Target protein-tyrosine-phosphatase: MSSRRRRVLVICKGNHCRSPIAALVIAEQSGSTLDVRSAGLRNWHVGKPAHPLMIEAAAALGYDLTHHRGQILDEGLLAWADDLIAVDEETAQAVQYLAGPNRPVHTLAPGIADPWGGGPDDFTNTILEIQRTVALLHEA

Starting nanobody (VHH), numbered sequentially like the target: QLQLVESGGGLVQAGGSMRLSCAASRNSNINTMGWHRQAPGKQRELVAKIWNGKTYYADSVKGRFTISRDNTKNTVYLQMNSLKVEDTAVYYCAALDQERAKVYWGQGTQVTVSS

Predicted starting complex, target first:
């Protein structure tokens, strides 16, 4: 029985810049064998699209973020996920608290810098960093 | 910075009741508050929390403990009934600051249940 894909949840603070694109990168690099979703810890972007500069940078690199709508981490998403991935250590600590001490929470090492407030190059560099970090995760 | 001020705790006989309180220094951007405990020689464990308006309890305290929150005072309470010696622990208040994505802990209060 191989019809159910493994479920991965990627979390950043806002679900606005980093985790939306990280979810697409993880799904792509898995050859679409993973069911990947993303969420944030803050409610500021719930129901809103990804950051415009991230949508542009993602499109230039072949990813379509135009349908992304922000969502906040909740118990339903924690129960849905098989794997929890945080984009940085600070986020990982908050996710670990919410999920409990015995639930593994993985961090994209060495941590993905938040491009918010930066220019287009910062958003492109964030995607490139995510691509490298996710590729290393497969080799572990 | 978010500060958590705990009150309550102390000595109580088995079968007795006790109420713990924890006030947060500010109200906004706190979507989770709760209680954890650490017994001697054991790891800290969740007792009860309120997350997005829903309550959650450890199996060991269900039916005996009740968590509630007064959002006008930004205070969380833990009503502990039918206390057992096994409930003896340091109880810690915890809160997630949603905006900073950071967990804050109180200093802890000792609850001792004597037989």
């Amino acid at each position: 029985m191989s019809s159910r894909r493994r479920r991965v949840l990627v979390i950043c603070k806002g679900n606005h810049c980093r985790s939306p694109i990280a979810a697409l990168v993880i799904a792509e690099q898995s050859g679409s064998t993973l069911d990947v979703r993303s969420a944030g810890l803050r409610n500021w972007h719930v129901g809103k699209p990804a950051h415009p500069l991230m949508i542009e940078a993602a499109a230039a690199l072949g990813y379509d973020l135009t349908h992304h709508r922000g969502q906040i981490l909740d118990e339903g998403l924690l129960a849905w996920a098989d794997d929890l991935i945080a984009v940085d250590e600070e986020t990982a600590q908050a996710v670990q608290y919410l999920a409990g001490p015995n639930r593994p929470v993985h961090t994209l090492a060495p941590g993905i810098a938040d491009p918010w407030g930066g220019g287009p190059d910062d958003f492109t560099n964030t995607i490139l960093e995510i691509q490298r970090t996710v590729a290393l995760l497969h080799e572990a | 910075q978010l500060q958590l001020v705990e009150s309550g705790g102390g000595l109580v006989q088995a079968g007795g009741s006790m109420r713990l309180s924890c006030a947060a220094s500010r109200n906004s951007n706190i979507n989770t508050m709760g209680w954890h405990r650490q017994a001697p020689g054991k790891q800290r464990e969740l007792v009860a929390k309120i997350w997005n308006g829903k309550t959650y309890y450890a199996d060991s305290v269900k039916g005996r403990f009740t968590i509630s929150r007064d959002n006008t005072k930004n205070t969380v309470y833990l009503q502990m009934n039918s206390l057992k010696v096994e409930d003896t622990a340091v109880y810690y208040c915890a809160a997630l600051d949603q905006e900073r994505a950071k967990v804050y802990w109180g200093q802890g209060t000792q609850v001792t249940v004597s037989s």

All structures and effects on binding described here were computed, not measured.

With N31→D + Y56→R introduced in CDR1 and CDR2, the predicted affinity of the binder for the target fell. Neither the starting design nor this variant could be placed reliably on the target, so no contacts explained the drop. The starting design remained the current lead.

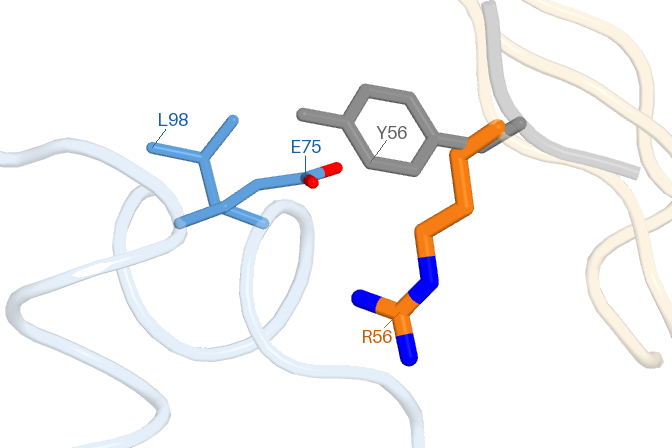
Y56→R near target E75 and L98, with the old side chain in gray, the new one in orange and target residues in blue. These views use one predicted model apiece and draw its polar contacts as dashes; the discussion ignores those that don't recur across predictions.

W51→F, in CDR2, was predicted to be unfavorable for binding. The binding mode was as uncertain with the smaller aromatic ring as with tryptophan, which left the result without a structural explanation. W51 was kept.

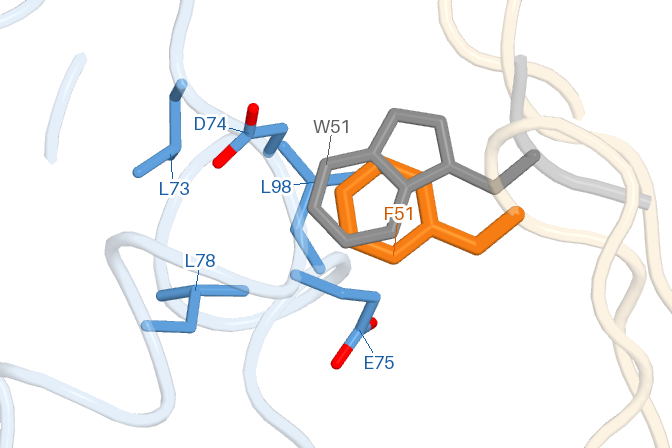
W51→F with target L73, D74, E75, L78 and L98.

The computed change in binding for A101→V, in CDR3, was a large increase. The binder now took up a well-defined position, with V101 against target K13 and L41. Valine's two extra methyl groups probably gave it a better nonpolar fit to the leucine and the hydrocarbon stem of the lysine. This variant became the current lead.

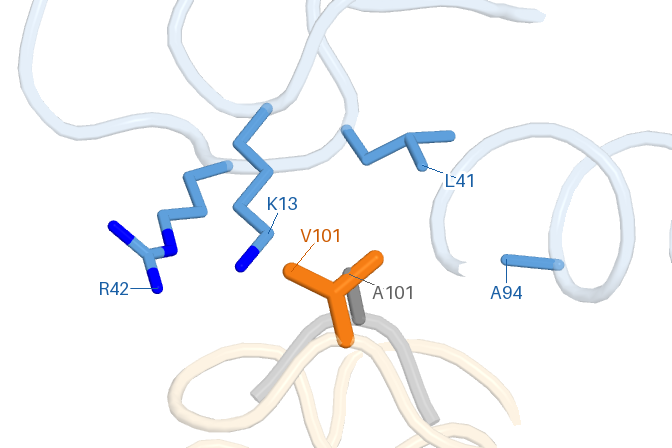
A101→V with target K13, L41, R42 and A94.

For N52→Y, in CDR2, predicted binding worsened sharply. Binder N52 had formed a hydrogen bond to the backbone of target L73, and with tyrosine the complex lost its defined arrangement. The ring may have been too bulky for a site so near the target's main chain.

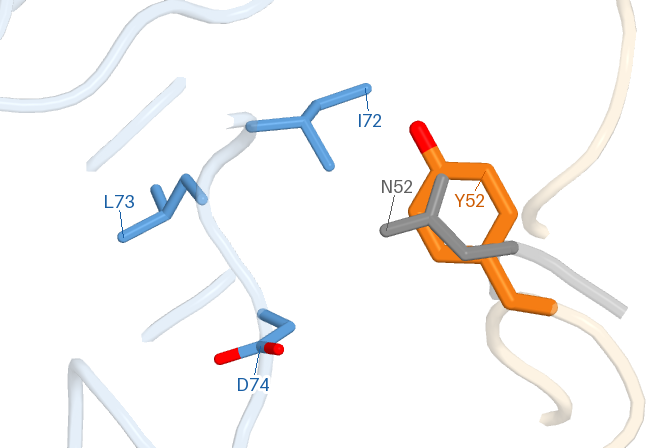
N52→Y beside target I72, L73 and D74.

With Y56→T introduced in CDR2, the modelled affinity fell steeply. Binder Y56 had rested against target E75, whereas the threonine variant could not be positioned with confidence. A short, branched side chain probably could not replace the reach and broad face of the ring.

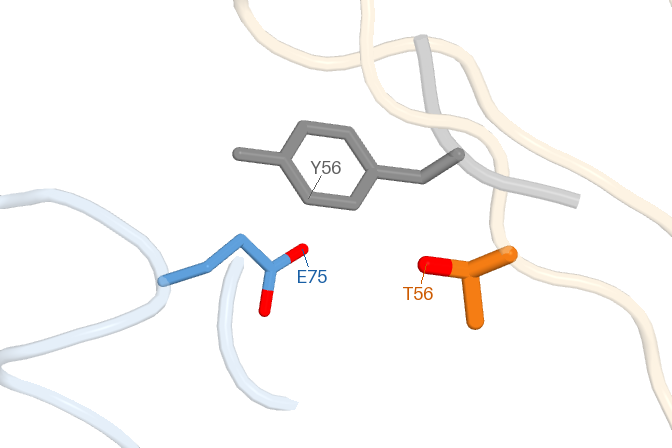
Y56→T beside target E75.

N29→D + Q98→S, in CDR1 and CDR3, was predicted to be strongly favorable for binding. Binder N29 had lacked a consistent partner, but D29 formed a salt bridge with target R42. Binder Q98 had lain against R42 and hydrogen-bonded to it through its own backbone, while the smaller S98 sat against target L41.

Nearby, binder N31 gained a hydrogen bond to the backbone of target L41. Binder E99 exchanged its backbone hydrogen bond to target R42 for one to target K13, and also formed a salt bridge with that lysine. Added negative charge plausibly suited these basic loops, though this variant alone could not separate the two substitutions. Both were carried forward in the current lead.

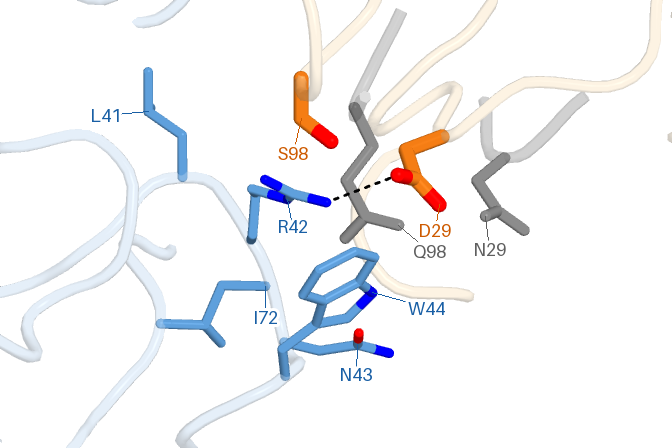
N29→D + Q98→S with target L41, R42, N43, W44 and I72.

The predicted change in binding for N31→Y, in CDR1, was a large decrease. Asparagine's hydrogen bond to the backbone of target L41 gave way to tyrosine packing against target L41 and I72 and bonding to the backbone of L73. Meanwhile, binder E99 lost its salt bridge to target K13, and binder V101 lost contact with target E90. Accommodating the ring seemed to cost CDR3 more than was gained locally.

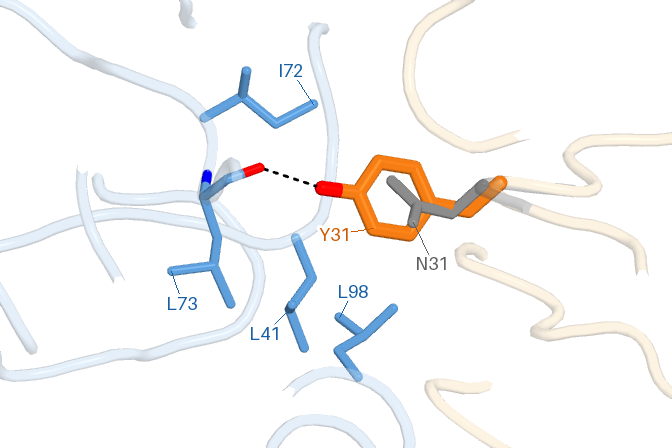
N31→Y with target L41, I72, L73 and L98.

For L96→I + S98→D, both in CDR3, computed binding worsened. Binder I96 kept leucine's contacts with target A94 and L98 and added Y97. Binder D98 left target L41 for R42, engaging it through packing, a backbone hydrogen bond and a salt bridge, while binder V101 picked up L41.

However, binder E99 lost its salt bridges to both target K13 and R42. The adjacent carboxylates may have competed for the same basic patch, but neither substitution was tested alone. The current lead stayed as it was.

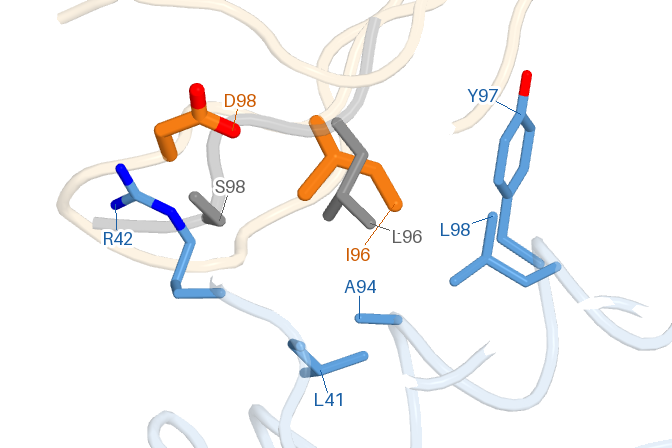
L96→I + S98→D with target L41, R42, A94, Y97 and L98.

With D29→N introduced in CDR1, the predicted affinity fell sharply. The salt bridge to target R42 disappeared, asparagine found no lasting contact, and binder L96 no longer met target A94. Because this reversion left S98 in place, it isolated the value of D29 in the current lead. The two side chains are similar in size, which pointed to charge as the reason.

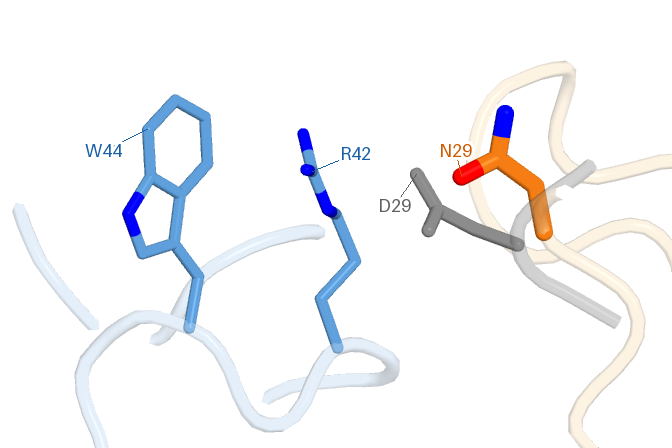
D29→N near target R42 and W44.

A94→I, at the base of the binder's CDR3, was modelled as unfavorable for binding. Both side chains contacted target Y97, but with isoleucine the binder's framework residue W105 lost its contact with that ring. The salt bridge from binder K49 to target E75 also went, although binder E99 gained packing against target R42. The larger residue may have crowded the space around Y97, and alanine was retained.

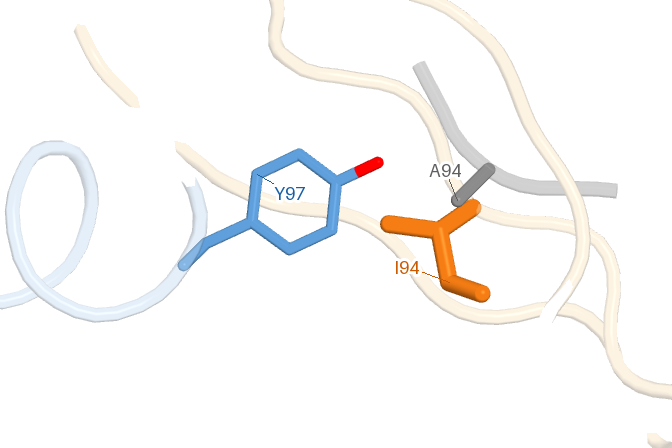
Binder A94→I beside target Y97.

The computed change in binding for D29→I + K49→V, in CDR1 and CDR2, was a large decrease. Binder I29 made no stable contact in place of the salt bridge to target R42. Binder K49 had paired with target E75 and hydrogen-bonded to the backbone of target L98, whereas V49 only grazed target Y97.

The binder also moved, bringing its T32 against target Y97 and its L46 against target Y97 and P101. Binder N31 and N52 lost their hydrogen bonds to the target backbone, and binder W51 came away from target L73. Removing two charged anchors probably allowed the shift, though the share of each was unresolved.

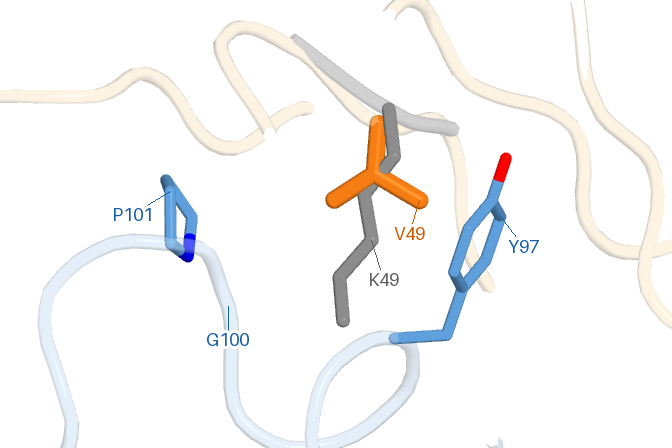
K49→V near target Y97, G100 and P101, with the previous binder superimposed on the new pose.

For E99→D, in CDR3, predicted binding held about level. Aspartate preserved the backbone hydrogen bond to target K13 and the salt bridges to K13 and R42, and it also packed against R42. The site appeared to accept a carboxylate at either length. With no clear gain, the current lead kept E99.

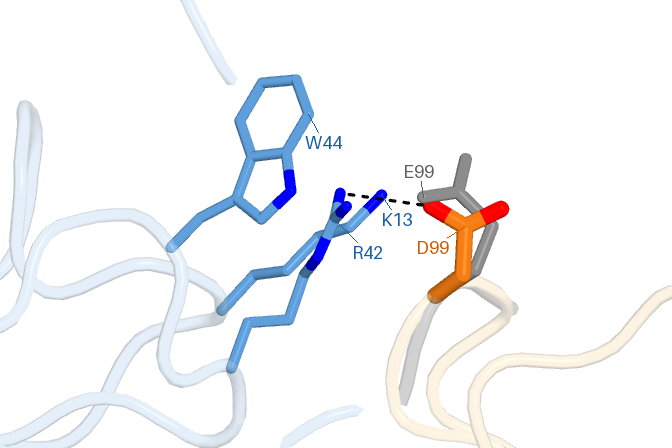
E99→D with target K13, R42 and W44.

With N52→T introduced in CDR2, the predicted affinity rose. Threonine traded the hydrogen bond to the backbone of target L73 for packing against target D74. Binder T32 gained contact with target L98, while binder K49 lost its salt bridge to target E75. Taken with the tyrosine result, this suggested that a compact fit mattered more at position 52 than that particular hydrogen bond. The variant became the current lead.

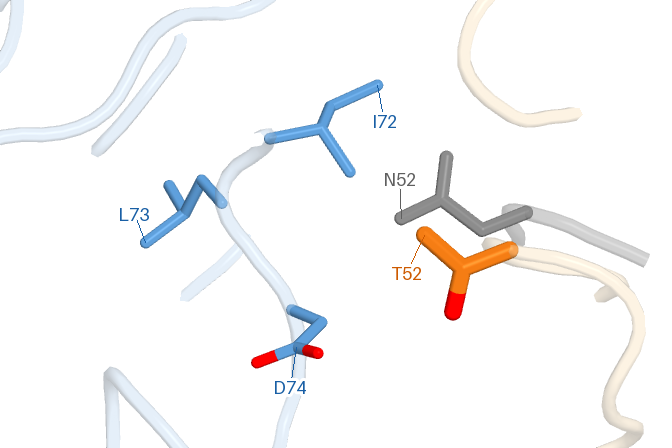
N52→T beside target I72, L73 and D74.

S98→K, in CDR3, was predicted to be highly unfavorable for binding. In the current lead, binder S98 lay against target R42, and with lysine no reliable binding mode emerged. A long, positive side chain was probably a poor match for the like charges of target R42 and K13.

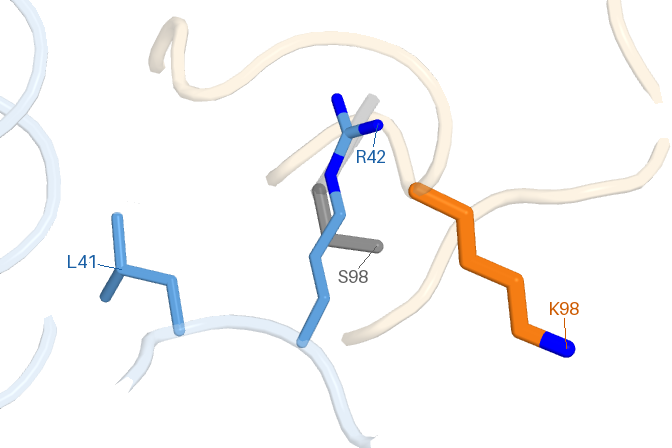
S98→K near target L41 and R42.

The modelled change in binding for D29→G + Y56→V, in CDR1 and CDR2, was a large decrease. Binder D29 had by now been hydrogen-bonding to target W44, and glycine offered no consistent contact in its place. Binder V56 still touched target E75, as tyrosine had, but binder E99 lost its salt bridge to target K13. Earlier variants had shown both positions to be sensitive, so either substitution could have contributed.

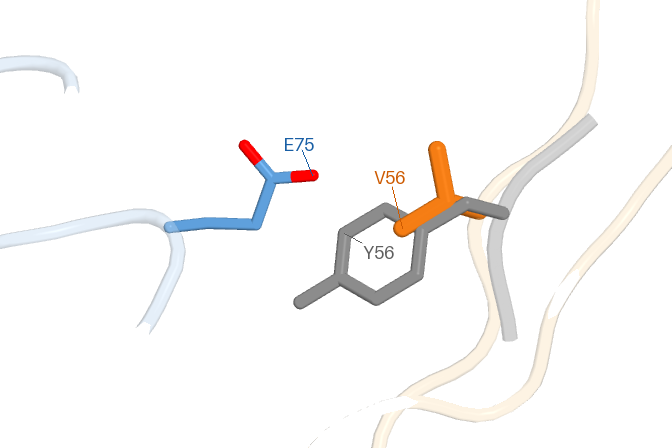
Y56→V beside target E75.

For V103→M, in CDR3, predicted binding worsened greatly. Binder V103 had been one of several residues gathered around target Y97, and the methionine variant had no dependable placement. As with isoleucine at binder position 94, a larger hydrophobic side chain may not have fitted around this ring.

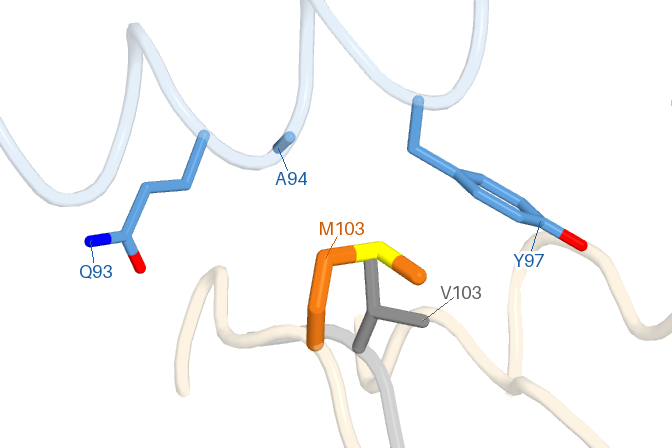
V103→M with target Q93, A94 and Y97.

The best design overall carried N29→D + N52→T + Q98→S + A101→V. It had a confidently modelled interface and was predicted to bind far better than the starting design.

Final sequence: QLQLVESGGGLVQAGGSMRLSCAASRNSDINTMGWHRQAPGKQRELVAKIWTGKTYYADSVKGRFTISRDNTKNTVYLQMNSLKVEDTAVYYCAALDSERVKVYWGQGTQVTVSS

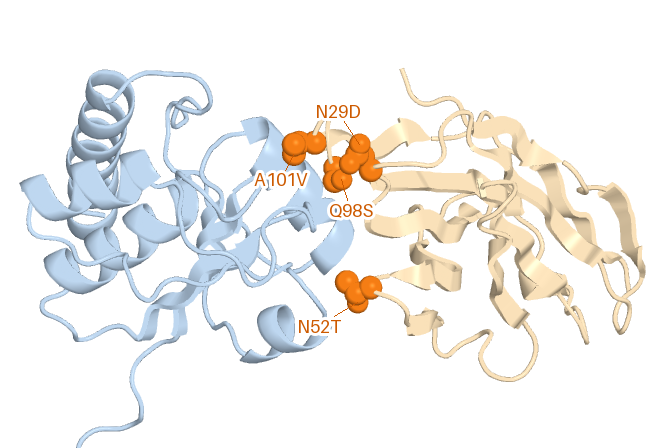
The whole final complex, with the target in pale blue, the binder in pale orange and side chains that differ from the start as orange spheres.

Around target K13, R42 and W44, the predictions favored acidic binder residues: aspartate at 29 and either glutamate or aspartate at 99. These were accompanied by a small, neutral S98 and by N31, which bonded to the backbone of target L41. Valine was much preferred to alanine at binder position 101, where it finally lay against target K13, E90 and T91.

Along target L73 to L78, the favored binder had broad aromatic surfaces at W51 and Y56 and a compact threonine at 52. On the target helix bearing A94, Y97 and L98, it relied on close packing. Binder H36, A94, V103 and W105 surrounded Y97, with H36 also hydrogen-bonding to it. Binder T32 and L96 covered target L98, and binder K49 bonded to that leucine's backbone.

The predictions argued against removing the binder's charge at 29, placing lysine at 98, putting tyrosine at 31 or 52, shrinking Y56, or enlarging A94 or V103. Variants that gained local contacts while breaking the salt bridge from binder E99 to target K13 were also expected to bind less well.